Mutating a minibinder against a SiaC family protein

The target is a SiaC family regulatory phosphoprotein domain-containing protein from unclassified Bacteroidota.

Target sequence: MENFEIIAKPGSHFKPSVKLVADTGECEIDGESYIEETAQFYQPIYDWLVEYMKTKKPLLFNFKLSYVNTSSSKHILFILRLLKQYSEDGNNVITNWFIEKGDMDTVEDVEDYMIITGLKIKIIKV

Starting binder sequence: MSREDRRRARRYAAQIPAFERILARFLRFFAKPPKRISPEAIEAAEFFLELYRRVLEEYRRLRQ

Predicted complex (target, then binder):
């Protein structure tokens, strides 16, 4: 399977950058998600993850999202549910969320996502 | 109530306030005078509301 990548222009505030690496299972989403047509943006990420998960290889997902609008929140939850299911199937999953020091709103959101999904997420303050 | 039922009830009880906090943030977003609310924002709110409703129903069922 091939890698998947979206490179956001520097200073873009609408779409985050995405990098999904097939050889290593290292995945990253970086920036802010202000997208209005969020299903179109997130669908290829879902499709890639579903295909990768057939390999049963280790998966590392790094969230570097500093803002997630209301419409994107549903898709973030879907991704977290996929990661939780993969872990429950016996596979190795590591999920990190990088949060700027002092950003308590994001901390609260991530803690609530952990409670709702049961997925362990490591909060890394930067 | 069985041990498994008690464990499930505790998991649902923990989820209730987490959903309420997320929904409260959505309510603050919708309460501002927005330029336009996208259909996908409405769908996301409806999705979280439906999940919350199901958690409440399952919690109530286990308490019977």
């Amino acid at each position: 399977m091939e890698n998947f990548e979206i490179i956001a222009k520097p200073g873009s505030h609408f779409k985050p950058s995405v990098k999904l690496v097939a050889d290593t299972g290292e995945c990253e989403i970086d920036g802010e998600s202000y997208i209005e047509e969020t299903a179109q943006f997130y669908q290829p990420i879902y499709d890639w993850l579903v295909e990768y998960m057939k390999t049963k290889k280790p998966l590392l997902f790094n969230f570097k999202l500093s803002y997630v609008n209301t419409s994107s929140s549903k898709h973030i939850l879907f991704i977290l549910r996929l990661l939780k299911q993969y872990s429950e199937d016996g596979n190795n999953v590591i999920t990190n969320w990088f949060i700027e020091k002092g950003d308590m709103d994001t901390v609260e959101d991530v803690e609530d996502y952990m409670i709702i999904t049961g997925l362990k997420i490591k909060i890394i303050k930067v | 109530m069985s041990r498994e039922d008690r464990r499930r009830a505790r998991r649902y009880a923990a989820q209730i306030p987490a959903f309420e906090r997320i929904l409260a943030r959505f309510l603050r977003f919708f309460a501002k005078p927005p330029k336009r609310i996208s259909p996908e924002a409405i769908e996301a709110a409806e999705f979280f509301l439906e999940l919350y409703r199901r958690v409440l129903e399952e919690y109530r069922r286990l308490r019977q």

Every structure and every effect on binding described here is a computer prediction, not a measurement.

The first mutant changes L to E at position 51, in the binder's second helix, where leucine rests against the target's R81. It scores above the starting design and becomes the incumbent, the design on which new mutations are made and against which they are judged. E51 forms a salt bridge with R81, while the binder's F30 and S38 gain contacts with the target's T70 and E36, respectively. A negative charge probably suits the arginine better than a hydrocarbon side chain does.

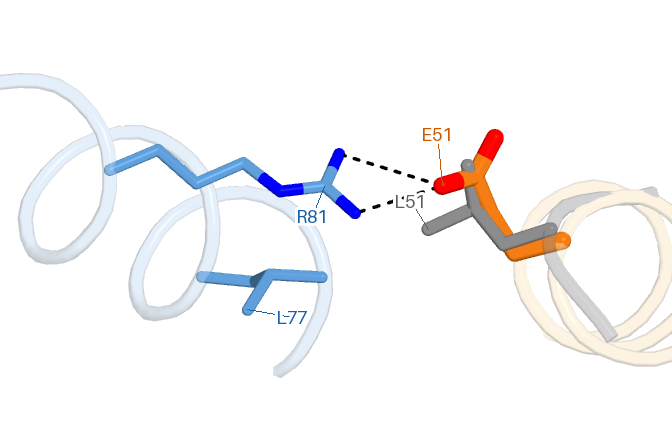
L to E at position 51, with the old side chain in gray, the new one in orange and the target's L77 and R81 in blue. In every panel, a dashed line is a polar contact in that particular model; the discussion ignores those that don't recur across predictions.

In the first helix, the binder's Q15 touches the target's I115 and I116. Changing Q to I at position 15 gives a mutant that scores below the incumbent. Isoleucine reaches only I116, and the binder's F30 leaves the target's T70. Despite its hydrophobic neighbors, this position may prefer glutamine's neutral, polar tip.

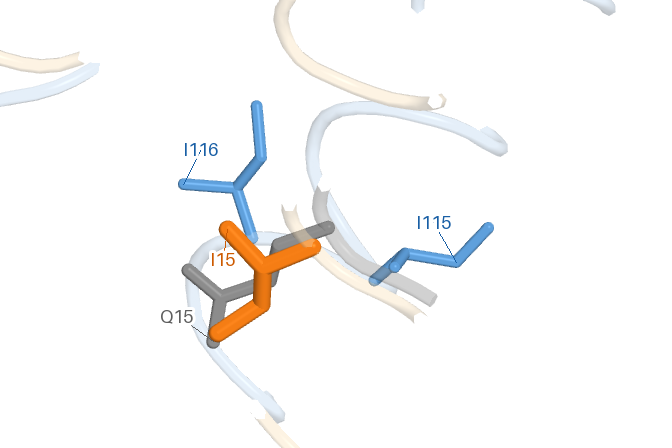
Q to I at position 15, beside the target's I115 and I116.

Next comes A to V at position 18, where the first helix lies against the target's D112, I115 and I116. This mutant scores below the incumbent. Valine keeps those partners and the binder's R21 gains a salt bridge to the target's E108, but R21 and I22 lose packing against the target. The extra bulk may push this stretch of helix outward.

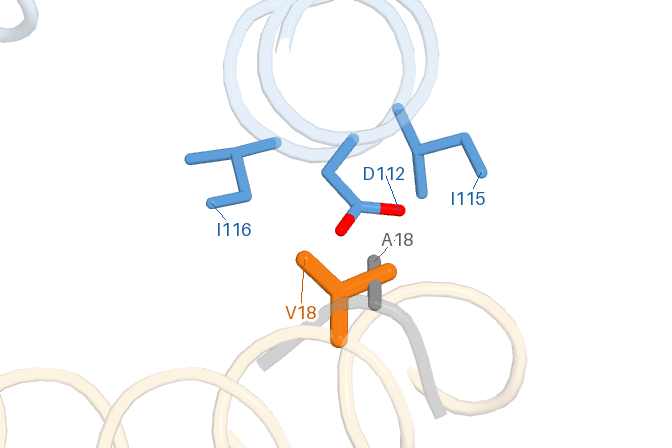
A to V at position 18, with the target's D112, I115 and I116.

The binder's F47, in the second helix, contacts the target's K74, L77 and F78. With F to W at position 47, the design scores below the incumbent. Tryptophan additionally reaches the target's R81, yet the binder's R25, F26 and F30 each lose a contact. A larger ring on one helix seems to unsettle the other.

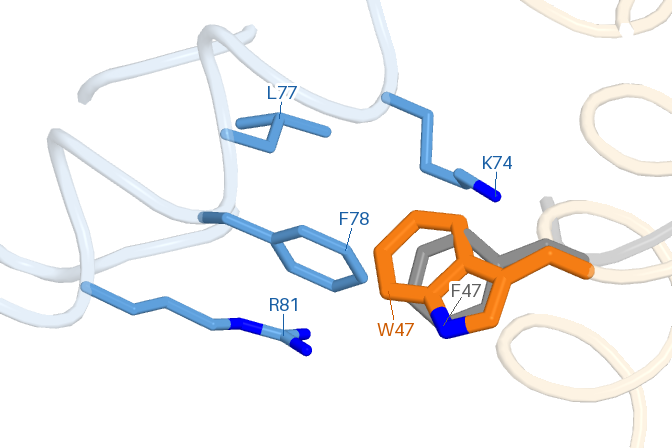
F to W at position 47, among the target's K74, L77, F78 and R81.

A turn away, A to D at position 44 replaces a methyl group that sits against the target's T70 and S71. The result scores far below the incumbent. Aspartate makes a hydrogen bond to the target's S71 and a salt bridge to its K74, while the binder's I22 and R25 lose packing. The new bonds probably cannot repay the cost of stripping water from a charge and fitting it into a tight space.

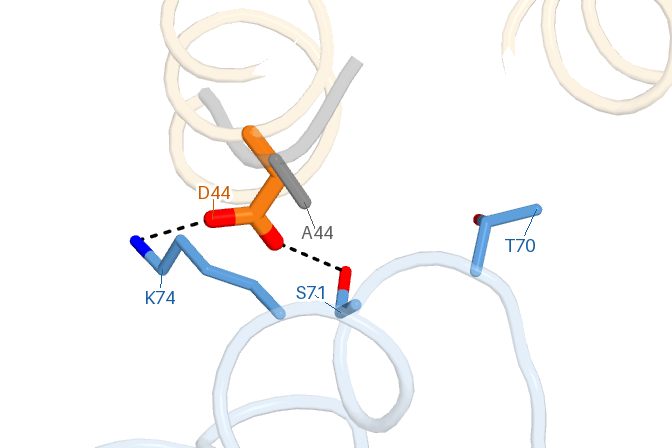
A to D at position 44, near the target's T70, S71 and K74.

In the first helix, F to K at position 19 swaps out a ring that leans on the target's I116. This mutant scores far below the incumbent. The complex can no longer be modelled reliably, so lysine's contacts are unknown. Phenylalanine plausibly supplies hydrophobic packing that a charged chain cannot replace.

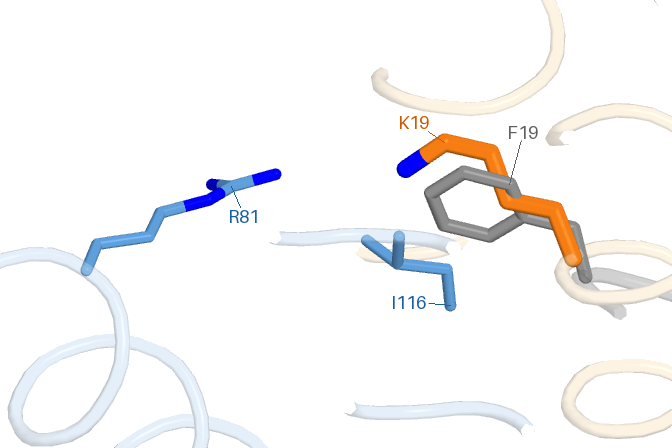
F to K at position 19, with the target's R81 and I116.

The binder's A41, in the second helix, meets the target's T70. Mutating A to Y at position 41 yields a design that scores below the incumbent. Tyrosine finds no new partner, and the binder's I22 and R25 lose packing, which suggests that the ring disturbs how the binder sits.

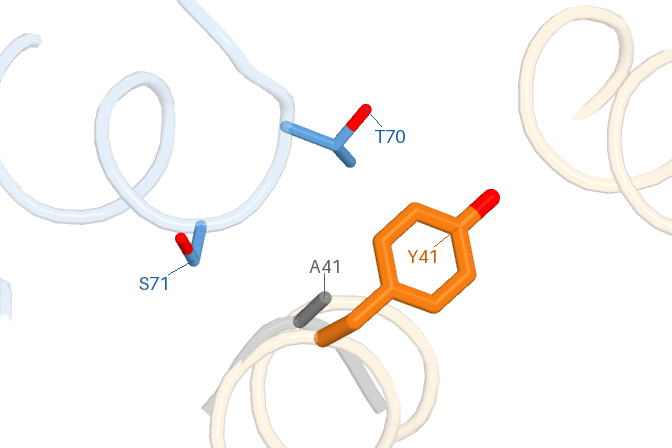
A to Y at position 41, beside the target's T70 and S71.

F to L at position 26 shrinks a first-helix side chain that spans the target's T70 and S73. The incumbent scores above this mutant. Leucine holds only T70, and the binder's I22 and F30 lose contacts too. The broad ring is probably needed to cover this patch.

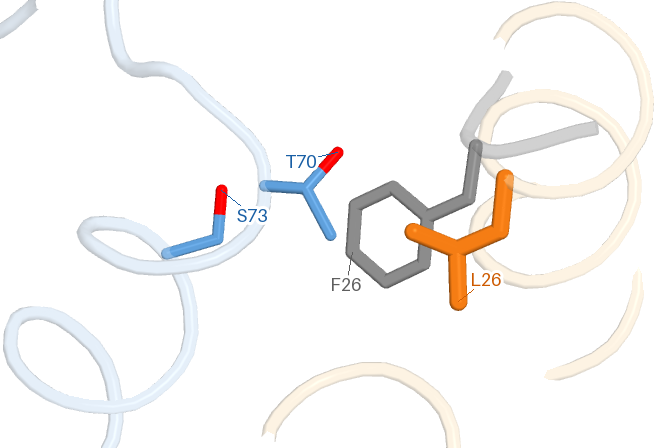
F to L at position 26, with the target's T70 and S73.

One turn along, F to Y at position 30 adds a hydroxyl to a ring that touches the target's T70. The mutant scores about level with the incumbent and is not kept. Tyrosine only grazes T70, and the binder's S38 loses the target's E36, so these contacts appear to matter little.

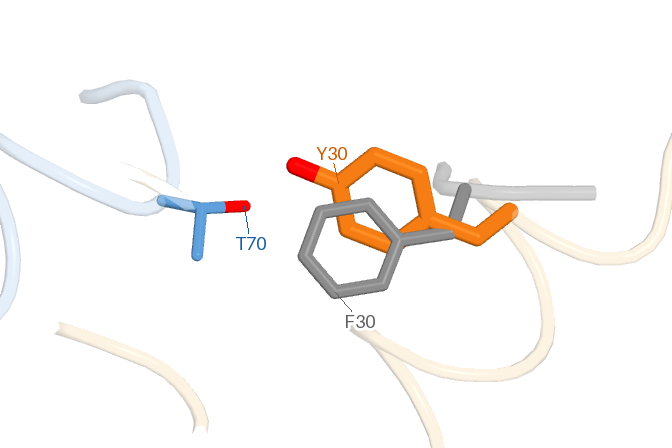
F to Y at position 30, next to the target's T70.

The binder's R25, in the first helix, forms salt bridges with the target's E108 and D109. R to N at position 25 leaves the standing about unchanged, and arginine stays. Asparagine hardly reaches D109, while the binder's R21 picks up E108 and its I22 loses the target's Y113. The lost bridges may be worth little, as is common for charges exposed to water.

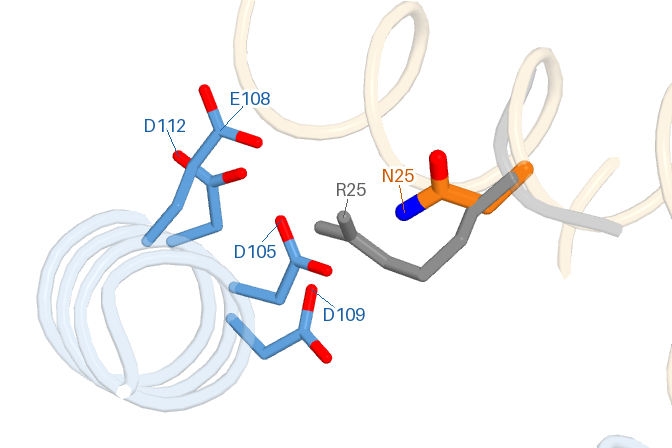
R to N at position 25, with the target's D105, E108, D109 and D112.

On the same helix, R to D at position 21 reverses a charge that is paired with the target's D112. This design scores below the incumbent. Aspartate still touches D112, but now places a negative charge close to both it and the target's E108. Repulsion from this acidic patch is the likely cause.

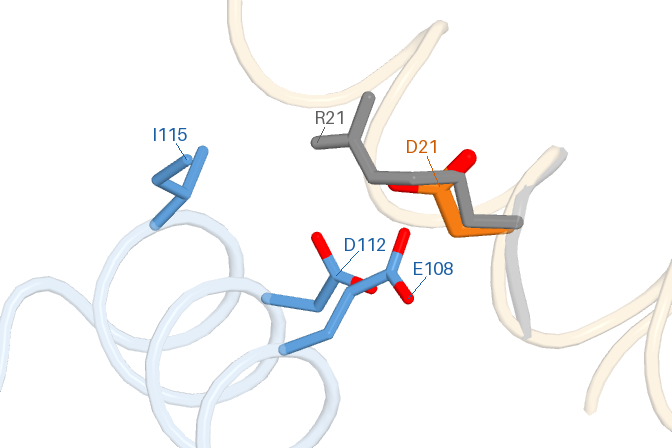
R to D at position 21, near the target's E108, D112 and I115.

Q to K at position 15 revisits the glutamine lying against the target's I115 and I116. The lysine mutant scores below the incumbent. It retains only I116, and the binder's F30 and S38 lose their contacts. A full charge may be a poor substitute for a neutral amide beside isoleucines.

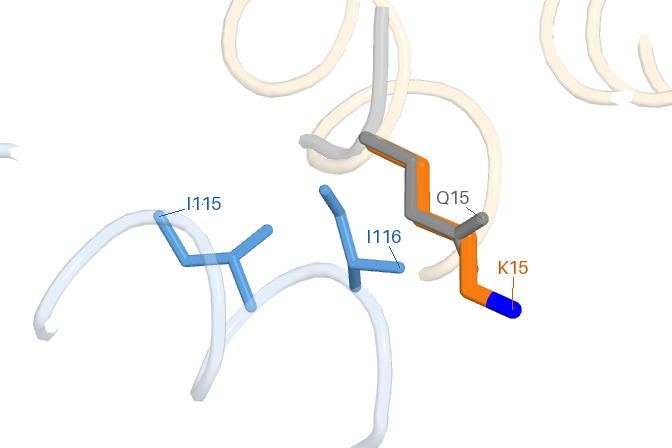
Q to K at position 15, beside the target's I115 and I116.

The binder's F29, in the first helix, only brushes the target's Y67 and T70. With F to V at position 29, the mutant scores above the incumbent and replaces it, carrying E51 along. Valine makes just a faint contact with T70, and nothing changes elsewhere, so the contacts do not explain the gain. Perhaps a large ring with little to rest on is a liability.

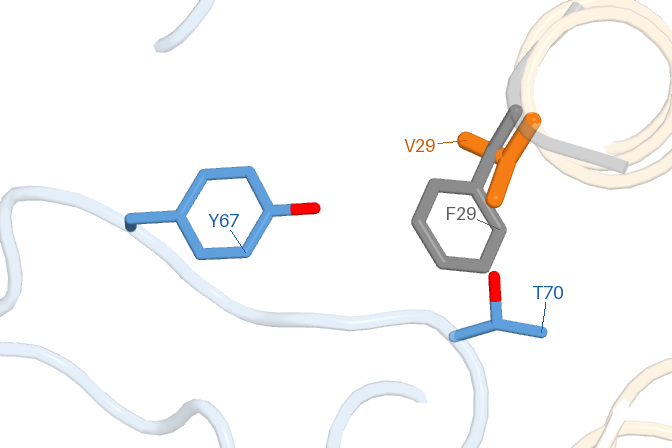
F to V at position 29, with the target's Y67 and T70.

On this new background, Q to I at position 15 is tried again, with glutamine still touching the target's I115 and I116. It scores far below the incumbent. This time isoleucine keeps both partners, although the binder's R25 loses its bridge to the target's E108. Losing I115 therefore seems not to be the main trouble with isoleucine.

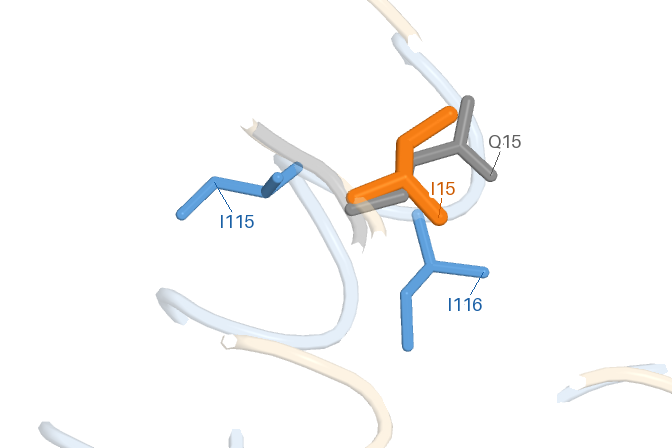
Q to I at position 15 in the V29 binder, with the target's I115 and I116.

Q to L at position 15 offers the same pair of target isoleucines a differently branched side chain. This mutant also scores far below the incumbent. Leucine touches both, while the binder's R25 loses its bridge to the target's D112, among other shifts. Hydrophobic contact alone apparently cannot stand in for glutamine.

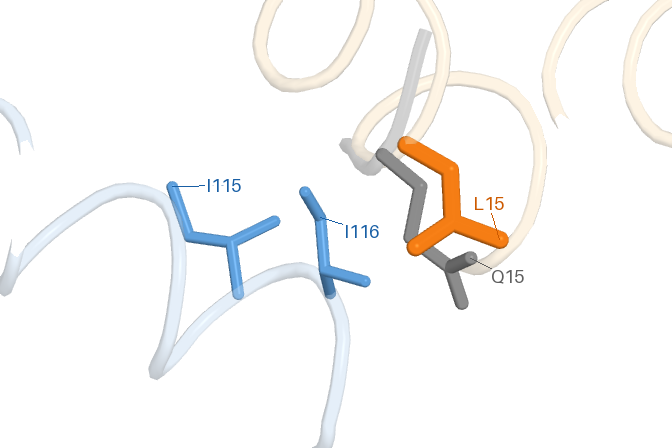
Q to L at position 15, next to the target's I115 and I116.

Q to K at position 15 is likewise repeated, again replacing the glutamine that contacts the target's I115 and I116. The incumbent scores above it. Lysine reaches only I116, and the binder's R25 loses bridges to the target's E108 and D112. A preference for a neutral, polar side chain would fit all these variants, though the contacts do not show why.

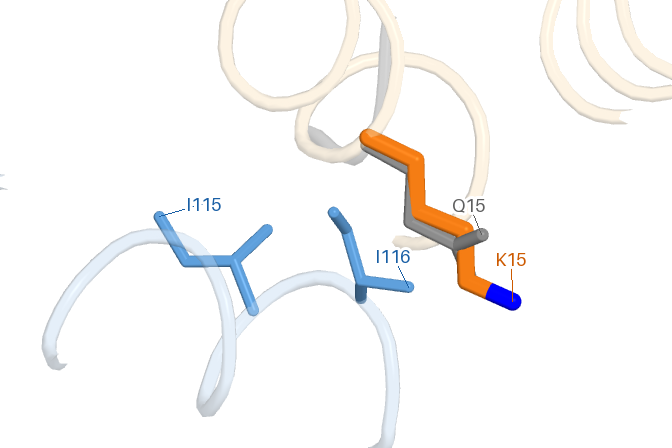
Q to K at position 15 in the V29 binder, with the target's I115 and I116.

In the second helix, E to A at position 57 alters a residue that has no lasting contact with the target. The mutant scores above the incumbent and takes its place. Alanine has no such contact either, so any explanation is indirect. It may stabilize the helix, or removing a negative charge may ease the approach to the target's acidic surface.

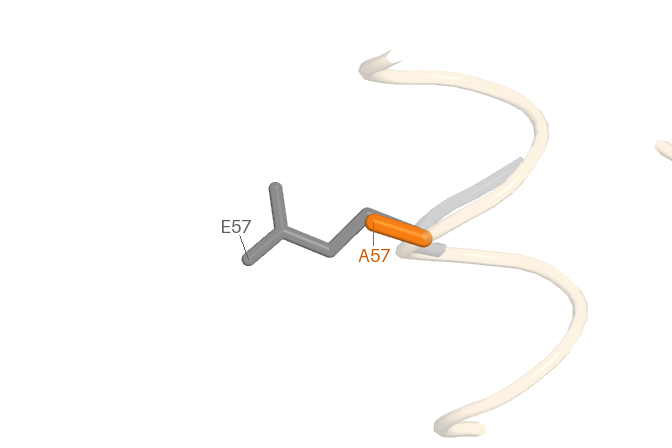
E to A at position 57, with no target residue near enough to draw.

The best design overall combines L to E at position 51, F to V at position 29 and E to A at position 57. It scores far above the starting design, and its interface is predicted with confidence.

Final binder sequence: MSREDRRRARRYAAQIPAFERILARFLRVFAKPPKRISPEAIEAAEFFLEEYRRVLAEYRRLRQ

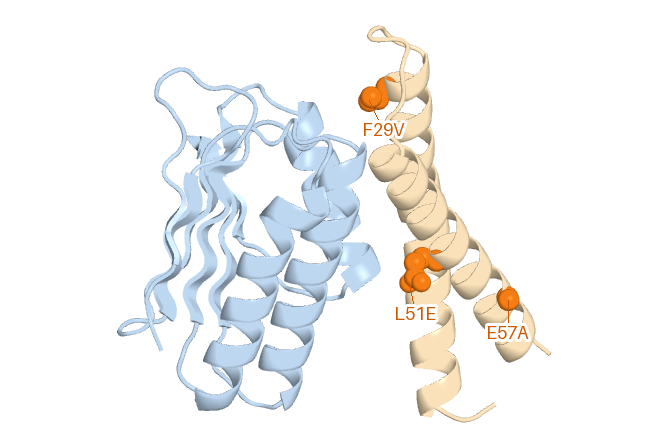
The whole final complex, with the target in pale blue, the binder in pale orange and the side chains that differ from the start as orange spheres.

Against this target, the predictions favor an interface carried by phenylalanines: the binder's F19 on the target's I116, F26 on its T70 and S73, and F47 on its K74, L77 and F78. The binder's F48 also lies against the target's S73, K74, L77 and Y113, though no mutant tests it. Alanine is preferred to the larger residues tried at binder positions 18, 41 and 44, and glutamine to isoleucine, leucine or lysine at 15.

For charges, the predictions favor glutamate at binder position 51, opposite the target's R81, and arginine over aspartate at 21, opposite its D112. Binder positions 25 and 30 tolerate the changes tried, while valine at 29 and alanine at 57 help with little or no target contact. For stronger predicted binding, avoid a charge at 19 or 44, an acid at 21, leucine at 26 and added bulk where the helices already fit closely, even when the new side chain makes extra contacts of its own.